# Mutating a minibinder against toxin Tpa8

The starting design is an 84-residue minibinder that rests its second and third helices against toxin Tpa8 from the scorpion Tityus pachyurus.

Starting design: QSPLLAHFDENDPAQRFAKKILQELAKNGKKAKKRRPGADVDKLIDLALEVFEEFLEFLGISKDTSKELVEVAKQYLEEELKNN

Target: ESLKNGYPVIEGGGSPDYGESAECGSEDSNSADNFCNDICTNVGGKSGDCCLGSCFCFDLPDEQKTVEVMDRTKEYCEFVE

Predicted structure:
Amino acid sequence: ESLKNGYPVIEGGGSPDYGESAECGSEDSNSADNFCNDICTNVGGKSGDCCLGSCFCFDLPDEQKTVEVMDRTKEYCEFVE
Amino acid sequence: QSPLLAHFDENDPAQRFAKKILQELAKNGKKAKKRRPGADVDKLIDLALEVFEEFLEFLGISKDTSKELVEVAKQYLEEELKNN
Repeated sequence: ESLKNGYPVIEGGGSPDYGESAECGSEDSNSADNFCNDICTNVGGKSGDCCLGSCFCFDLPDEQKTVEVMDRTKEYCEFVE
Repeated sequence: QSPLLAHFDENDPAQRFAKKILQELAKNGKKAKKRRPGADVDKLIDLALEVFEEFLEFLGISKDTSKELVEVAKQYLEEELKNN
């Protein structure tokens, strides 16, 4: 019902830091986005993309914990979708 | 590699991280342009620079150094997003 965008905290990832949730920046753009889409849908999101080196997810359920990031980072990742 | 990136001090971990963030901002911006060819490039650069400035502040980079790095970042993003 209540949905949010952000970097999900991944079990076993260890750190809640926004750049360490699910790294994705070293591969070609299509592979990184496909990887992030799988990560994001597995945690209840609608979709995901690689943004600033980590998987950024759209429409996550409210109960999914997300990394606290600066407001401009979230706005940017939503803009570049 | 663009010569603009040589302005970042590789011996400073904060500046190494800032350089990586700038490169990722350019990469994400190029992807957005490919997805939406009519995208407002000037707005994209402005927003990317706002993100970059917040990262410099978060990393504790001095105001004087940040001013220099923001000017470098603006030229870099213009080169990557307007000339490519």

On binder helix 2, Asn28 hydrogen-bonds to the backbone of target Cys50 and Leu52, while binder Lys31 and Arg35 pair with target aspartates. Helix 3 lays nonpolar side chains over target Tyr76 and Phe79, and acidic ones beside target Arg72.

All structures and outcomes here come from computational prediction, not from laboratory measurement. Each trial mutates the parent, meaning the best design so far.

## Trial 1

Q: What does I21E/N28D do on helix 2?

A: Predicted binding is about the same, so the parent stays. Binder residue 21 only grazes target Leu52 either way. Binder Asp28 keeps the hydrogen bond to that leucine's backbone but loses the one to target Cys50.

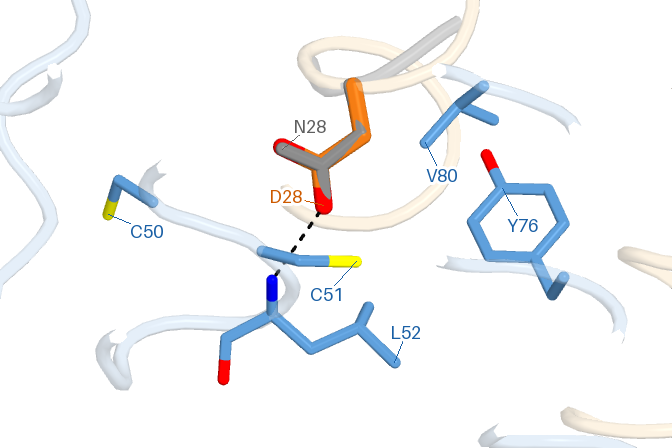
N28D is shown near target Cys50, Cys51 and Leu52, with the old side chain gray, the new one orange and target residues blue. Each close-up shows one of several predicted models, with close polar atoms joined by dashes; the description keeps to bonds found in a majority of the models.

## Trial 2

Q: How does E24N/E50K/F55I fare?

A: The predicted effect is neutral, and nothing is kept. Binder Asn24 lies against target Leu52, as the glutamate did. On helix 3, Lys50 still touches target Arg72 but cannot form the salt bridge, and binder Ile55 loses touch with target Met70.

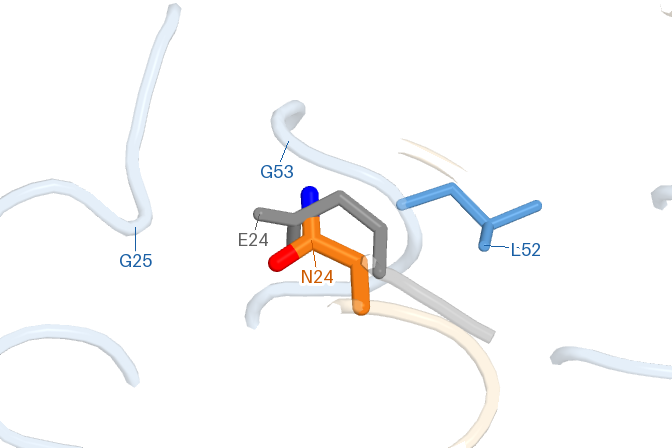
E24N is shown beside target Gly25, Leu52 and Gly53.

## Trial 3

Q: What follows from E24F/L44M/E54D?

A: Predicted binding holds level, and the parent stays. Binder Phe24 extends from target Leu52 to Gly53. On helix 3, Met44 keeps target Phe79 but leaves Tyr76, and binder Asp54 trades packing against target Arg72 for a salt bridge.

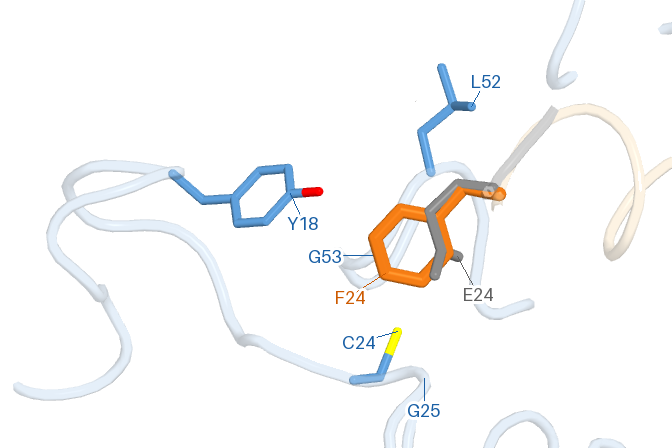
E24F is shown with target Tyr18, Leu52 and Gly53.

## Trial 4

Q: What happens when E54D/F55I shrinks neighbouring side chains on helix 3?

A: Little changes in predicted binding, so neither mutation is kept. Binder Asp54 again pairs with target Arg72, while binder Ile55 lacks the phenylalanine's contact with target Met70.

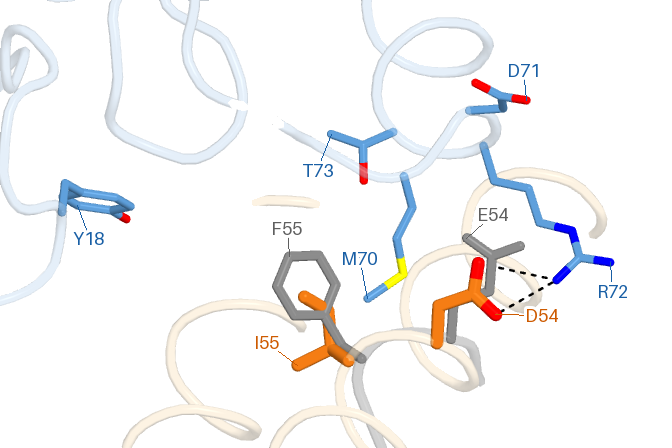
E54D/F55I is shown near target Met70 and Arg72.

## Trial 5

Q: How does the design respond to K31S/K43Y/F55H?

A: The parent stays, as the predicted effect is neutral. The binder's short Ser31 gives up the lysine's bonds to target Asp33 and the Cys50 backbone. On helix 3, Tyr43 adds a hydrogen bond to target Glu75, and binder His55 only brushes target Met70 and Thr73. Gains and losses may cancel.

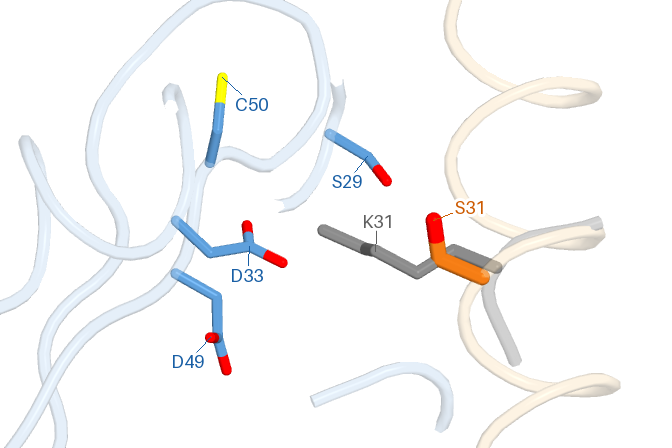
K31S is shown with target Ser29, Asp33 and Cys50.

## Trial 6

Q: What does E24F do alone?

A: It leaves predicted binding essentially unchanged and is not kept. The binder's new ring covers target Gly25 and Gly53 as well as Leu52, but this wider contact seems insufficient by itself.

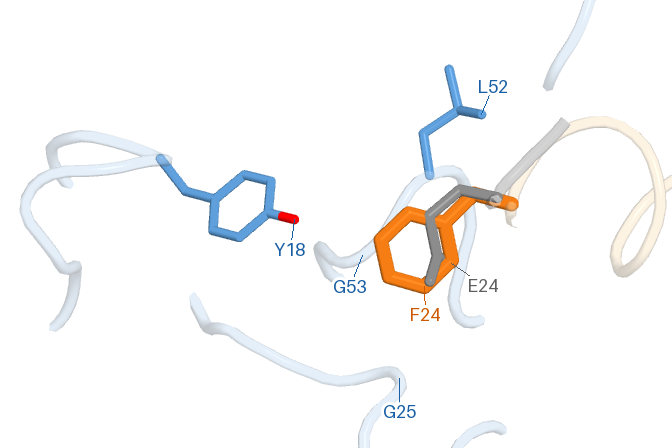
E24F is shown beside target Gly25, Leu52 and Gly53.

## Trial 7

Q: What comes of combining I21E/E24F/L44M?

A: The predicted effect is positive, and this becomes the parent. Where binder Ile21 grazed target Leu52, Glu21 hydrogen-bonds to target Tyr18, though close to the like-charged target Asp17. Binder Phe24 covers target Leu52 and Gly53, and the flexible binder Met44 exchanges target Tyr76 for Val80 while keeping Phe79. Each mutation has appeared in a neutral trial, so the benefit may depend on the combination.

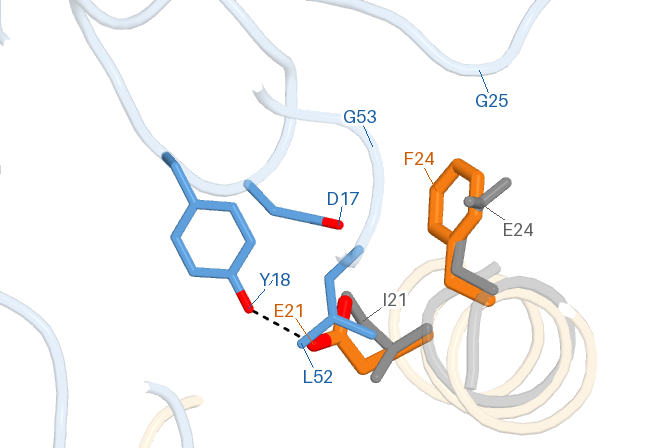
I21E/E24F is shown with target Asp17, Tyr18, Leu52 and Gly53.

## Trial 8

Q: What is the effect of K31Y/R36Y/E54M?

A: It is predicted to diminish binding greatly and is discarded. In the parent, binder Lys31 pairs with target Asp33, the binder's loop residue Arg36 bonds to the backbone of target Phe79 and Glu81, and binder Glu54 lies against target Met70 and Arg72. The mutant cannot be placed reliably, so its contacts cannot reveal which mutation is responsible.

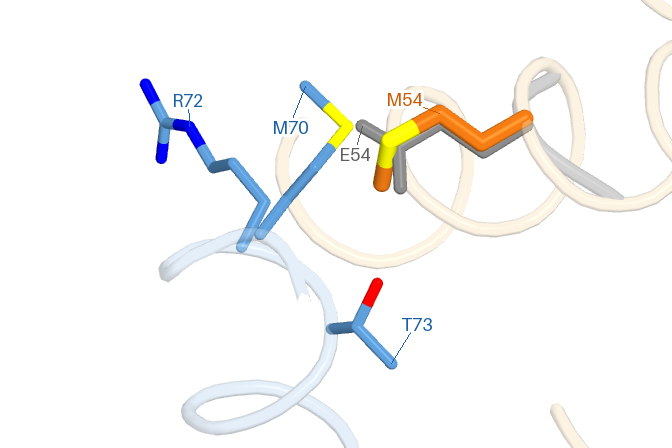
E54M is shown near target Met70, Arg72 and Thr73, with the old binder overlaid on the new pose.

## Trial 9

Q: How does R35K/M44I/E54D compare with the parent?

A: Predicted binding is similar, so the parent stays. Binder Lys35 keeps the salt bridge to target Asp33 but loses Asp49. Binder Ile44 covers the same target residues as methionine, and binder Asp54 pairs with target Arg72. Binder Glu21 also loses its bond to target Tyr18 and its closeness to Asp17.

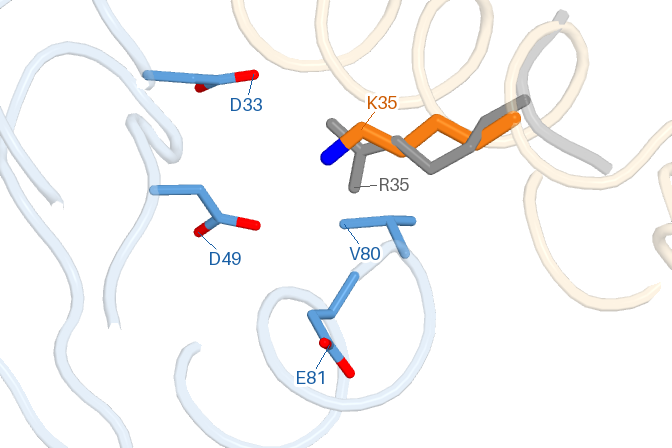
R35K is shown with target Asp33, Asp49 and Glu81.

## Trial 10

Q: What does N28L do on helix 2?

A: The predicted effect is strongly negative, and the mutation is dropped. No dependable binding position emerges. Leucine is close to asparagine in size, but its side chain cannot hydrogen-bond to the backbone of target Cys50 or Leu52, which suggests that this spot needs a polar group.

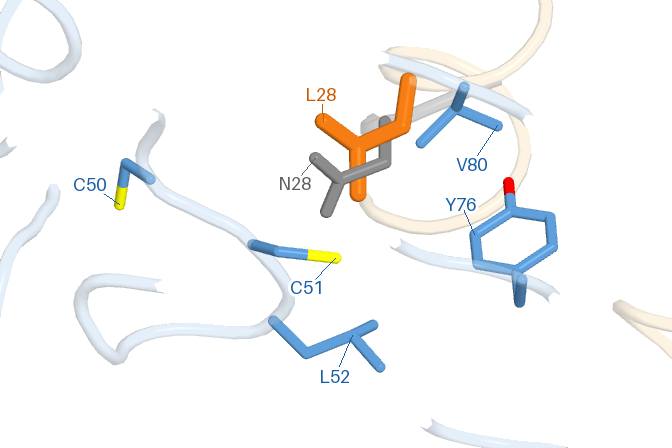
N28L is shown near target Cys50, Leu52 and Tyr76.

## Trial 11

Q: What happens with E50Y/F55M on helix 3?

A: Predicted binding falls sharply, so the parent stays. Binder Glu50 pairs with target Arg72 in the parent, and binder Phe55 skims target Asp17 and Met70; the mutant's placement is uncertain. Trial 2 loses that salt bridge and the phenylalanine without a net penalty, so the old contacts do not explain this result.

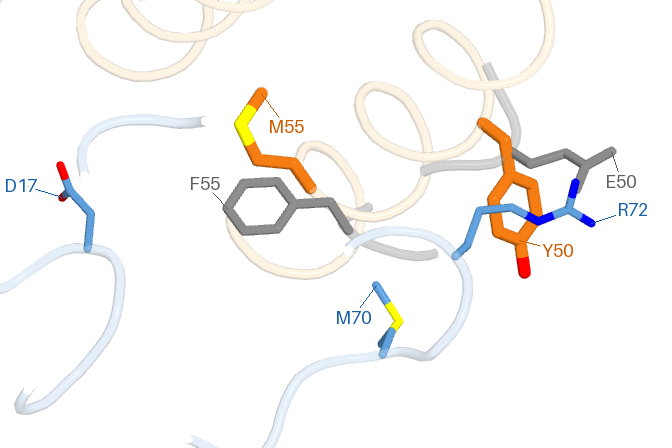
E50Y/F55M is shown with target Asp17, Met70 and Arg72.

## Trial 12

Q: How do the charge changes in A32K/K43E play out?

A: They are predicted to diminish binding and are not kept. On helix 2, Lys32 still touches target Val80 and adds a bond to the Phe79 backbone, while binder Arg36 loses its own bond there and pairs with target Glu81. Binder Glu43 stays against target Phe79, and binder Glu21 loses target Tyr18. The lysine may displace binder Arg36, or the new acid may suit this acidic target poorly; neither mutation is tested alone.

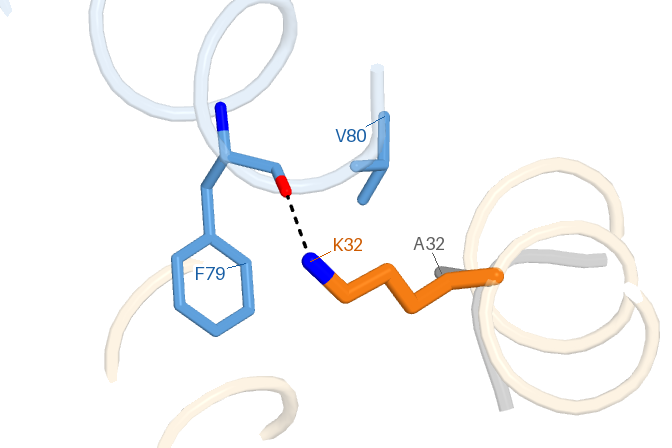
A32K is shown beside target Phe79 and Val80.

## Trial 13

Q: What does L47W/V51D/E54D do on helix 3?

A: A large negative effect is predicted, and the parent stays. The mutant's contacts cannot be trusted. In the parent, binder Leu47 touches target Glu75, Tyr76 and Phe79, and binder Val51 touches target Arg72 and Tyr76. Added bulk or a buried charge plausibly disrupts this packing, since E54D is tolerated in other trials.

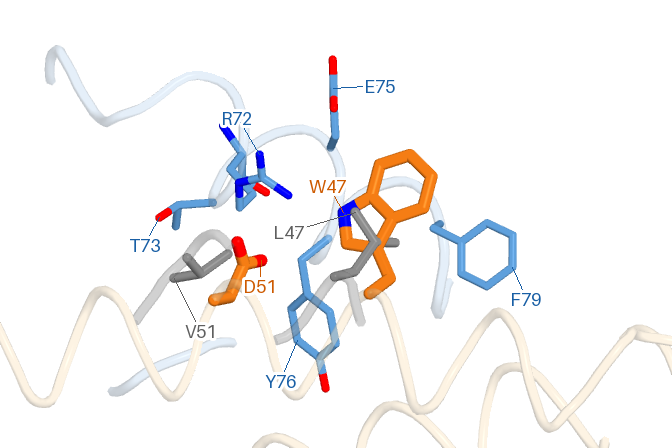
L47W/V51D is shown with target Arg72, Glu75, Tyr76 and Phe79.

## Trial 14

Q: How does N28D fare alone on the current parent?

A: It is predicted to boost binding and is carried forward. Binder Asp28 retains target Cys51 and the Leu52 backbone bond, but loses the Cys50 bond and the Tyr76 contact. These losses do not explain the gain. With I21E in trial 1 it is neutral, so the benefit may depend on binder Phe24, Met44 or both.

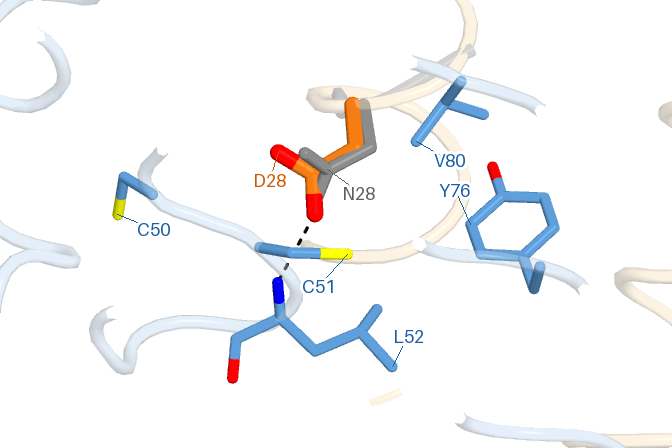
N28D is shown near target Cys50, Cys51, Leu52 and Tyr76.

## Trial 15

Q: What results from K27R/E54D, which preserves both charges?

A: The predicted effect is slightly positive, and both mutations are kept. On helix 2, Arg27 keeps the lysine's bond to the backbone of target Gly25 and adds one to that of target Glu27, as its broad guanidinium group allows. Binder Asp54 adds a salt bridge to target Arg72. Earlier trials containing E54D show no gain, which hints at the binder's new arginine, but neither mutation is isolated.

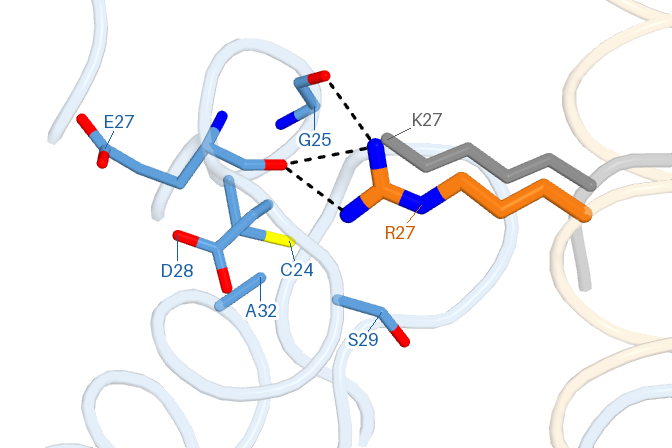
K27R is shown with target Gly25, Glu27 and Ser29.

## The resulting design

The best design overall carries I21E/E24F/K27R/N28D/L44M/E54D. It is predicted to bind far better than the start, with moderate confidence in the modelled interface.

Final design: QSPLLAHFDENDPAQRFAKKELQFLARDGKKAKKRRPGADVDKMIDLALEVFEDFLEFLGISKDTSKELVEVAKQYLEEELKNN

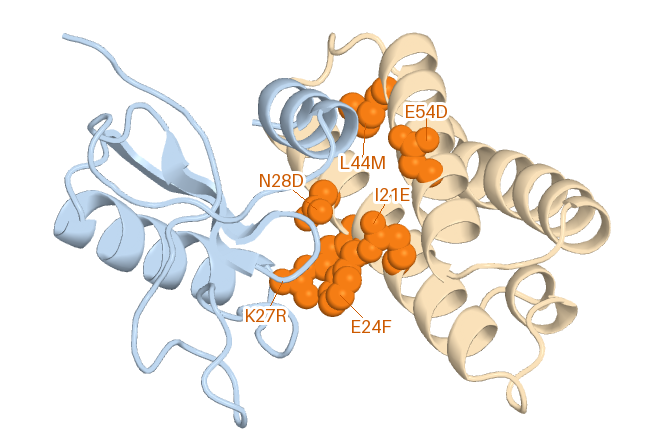
The final complex is shown with the target pale blue, the binder pale orange and side chains that differ from the start as orange spheres.

## What this target wants from a binder

On helix 2, the predictions favor side chains that hydrogen-bond to exposed target backbone: a small polar residue at position 28, preferably aspartate in this setting, and perhaps arginine at 27. Binder Phe24, lying over target Leu52 and nearby glycines, is favored in combination with binder Glu21 and Met44. The binder's basic Lys31 and Arg35 complement target Asp33, with Arg35 also reaching target Asp49, though some of these bridges appear dispensable. Binder Arg36 holds the backbone at the target's C-terminus.

On helix 3, the predictions favor medium-sized nonpolar residues at 44, 47 and 51, across target Tyr76, Phe79 and Val80. Acids at binder positions 50 and 54 suit target Arg72, although lysine at 50 is tolerated in one combination.

The clearest thing to avoid is leucine at binder position 28. The predictions also strongly disfavor K31Y/R36Y/E54M, E50Y/F55M and L47W/V51D/E54D, and less severely A32K/K43E, each judged only as a set.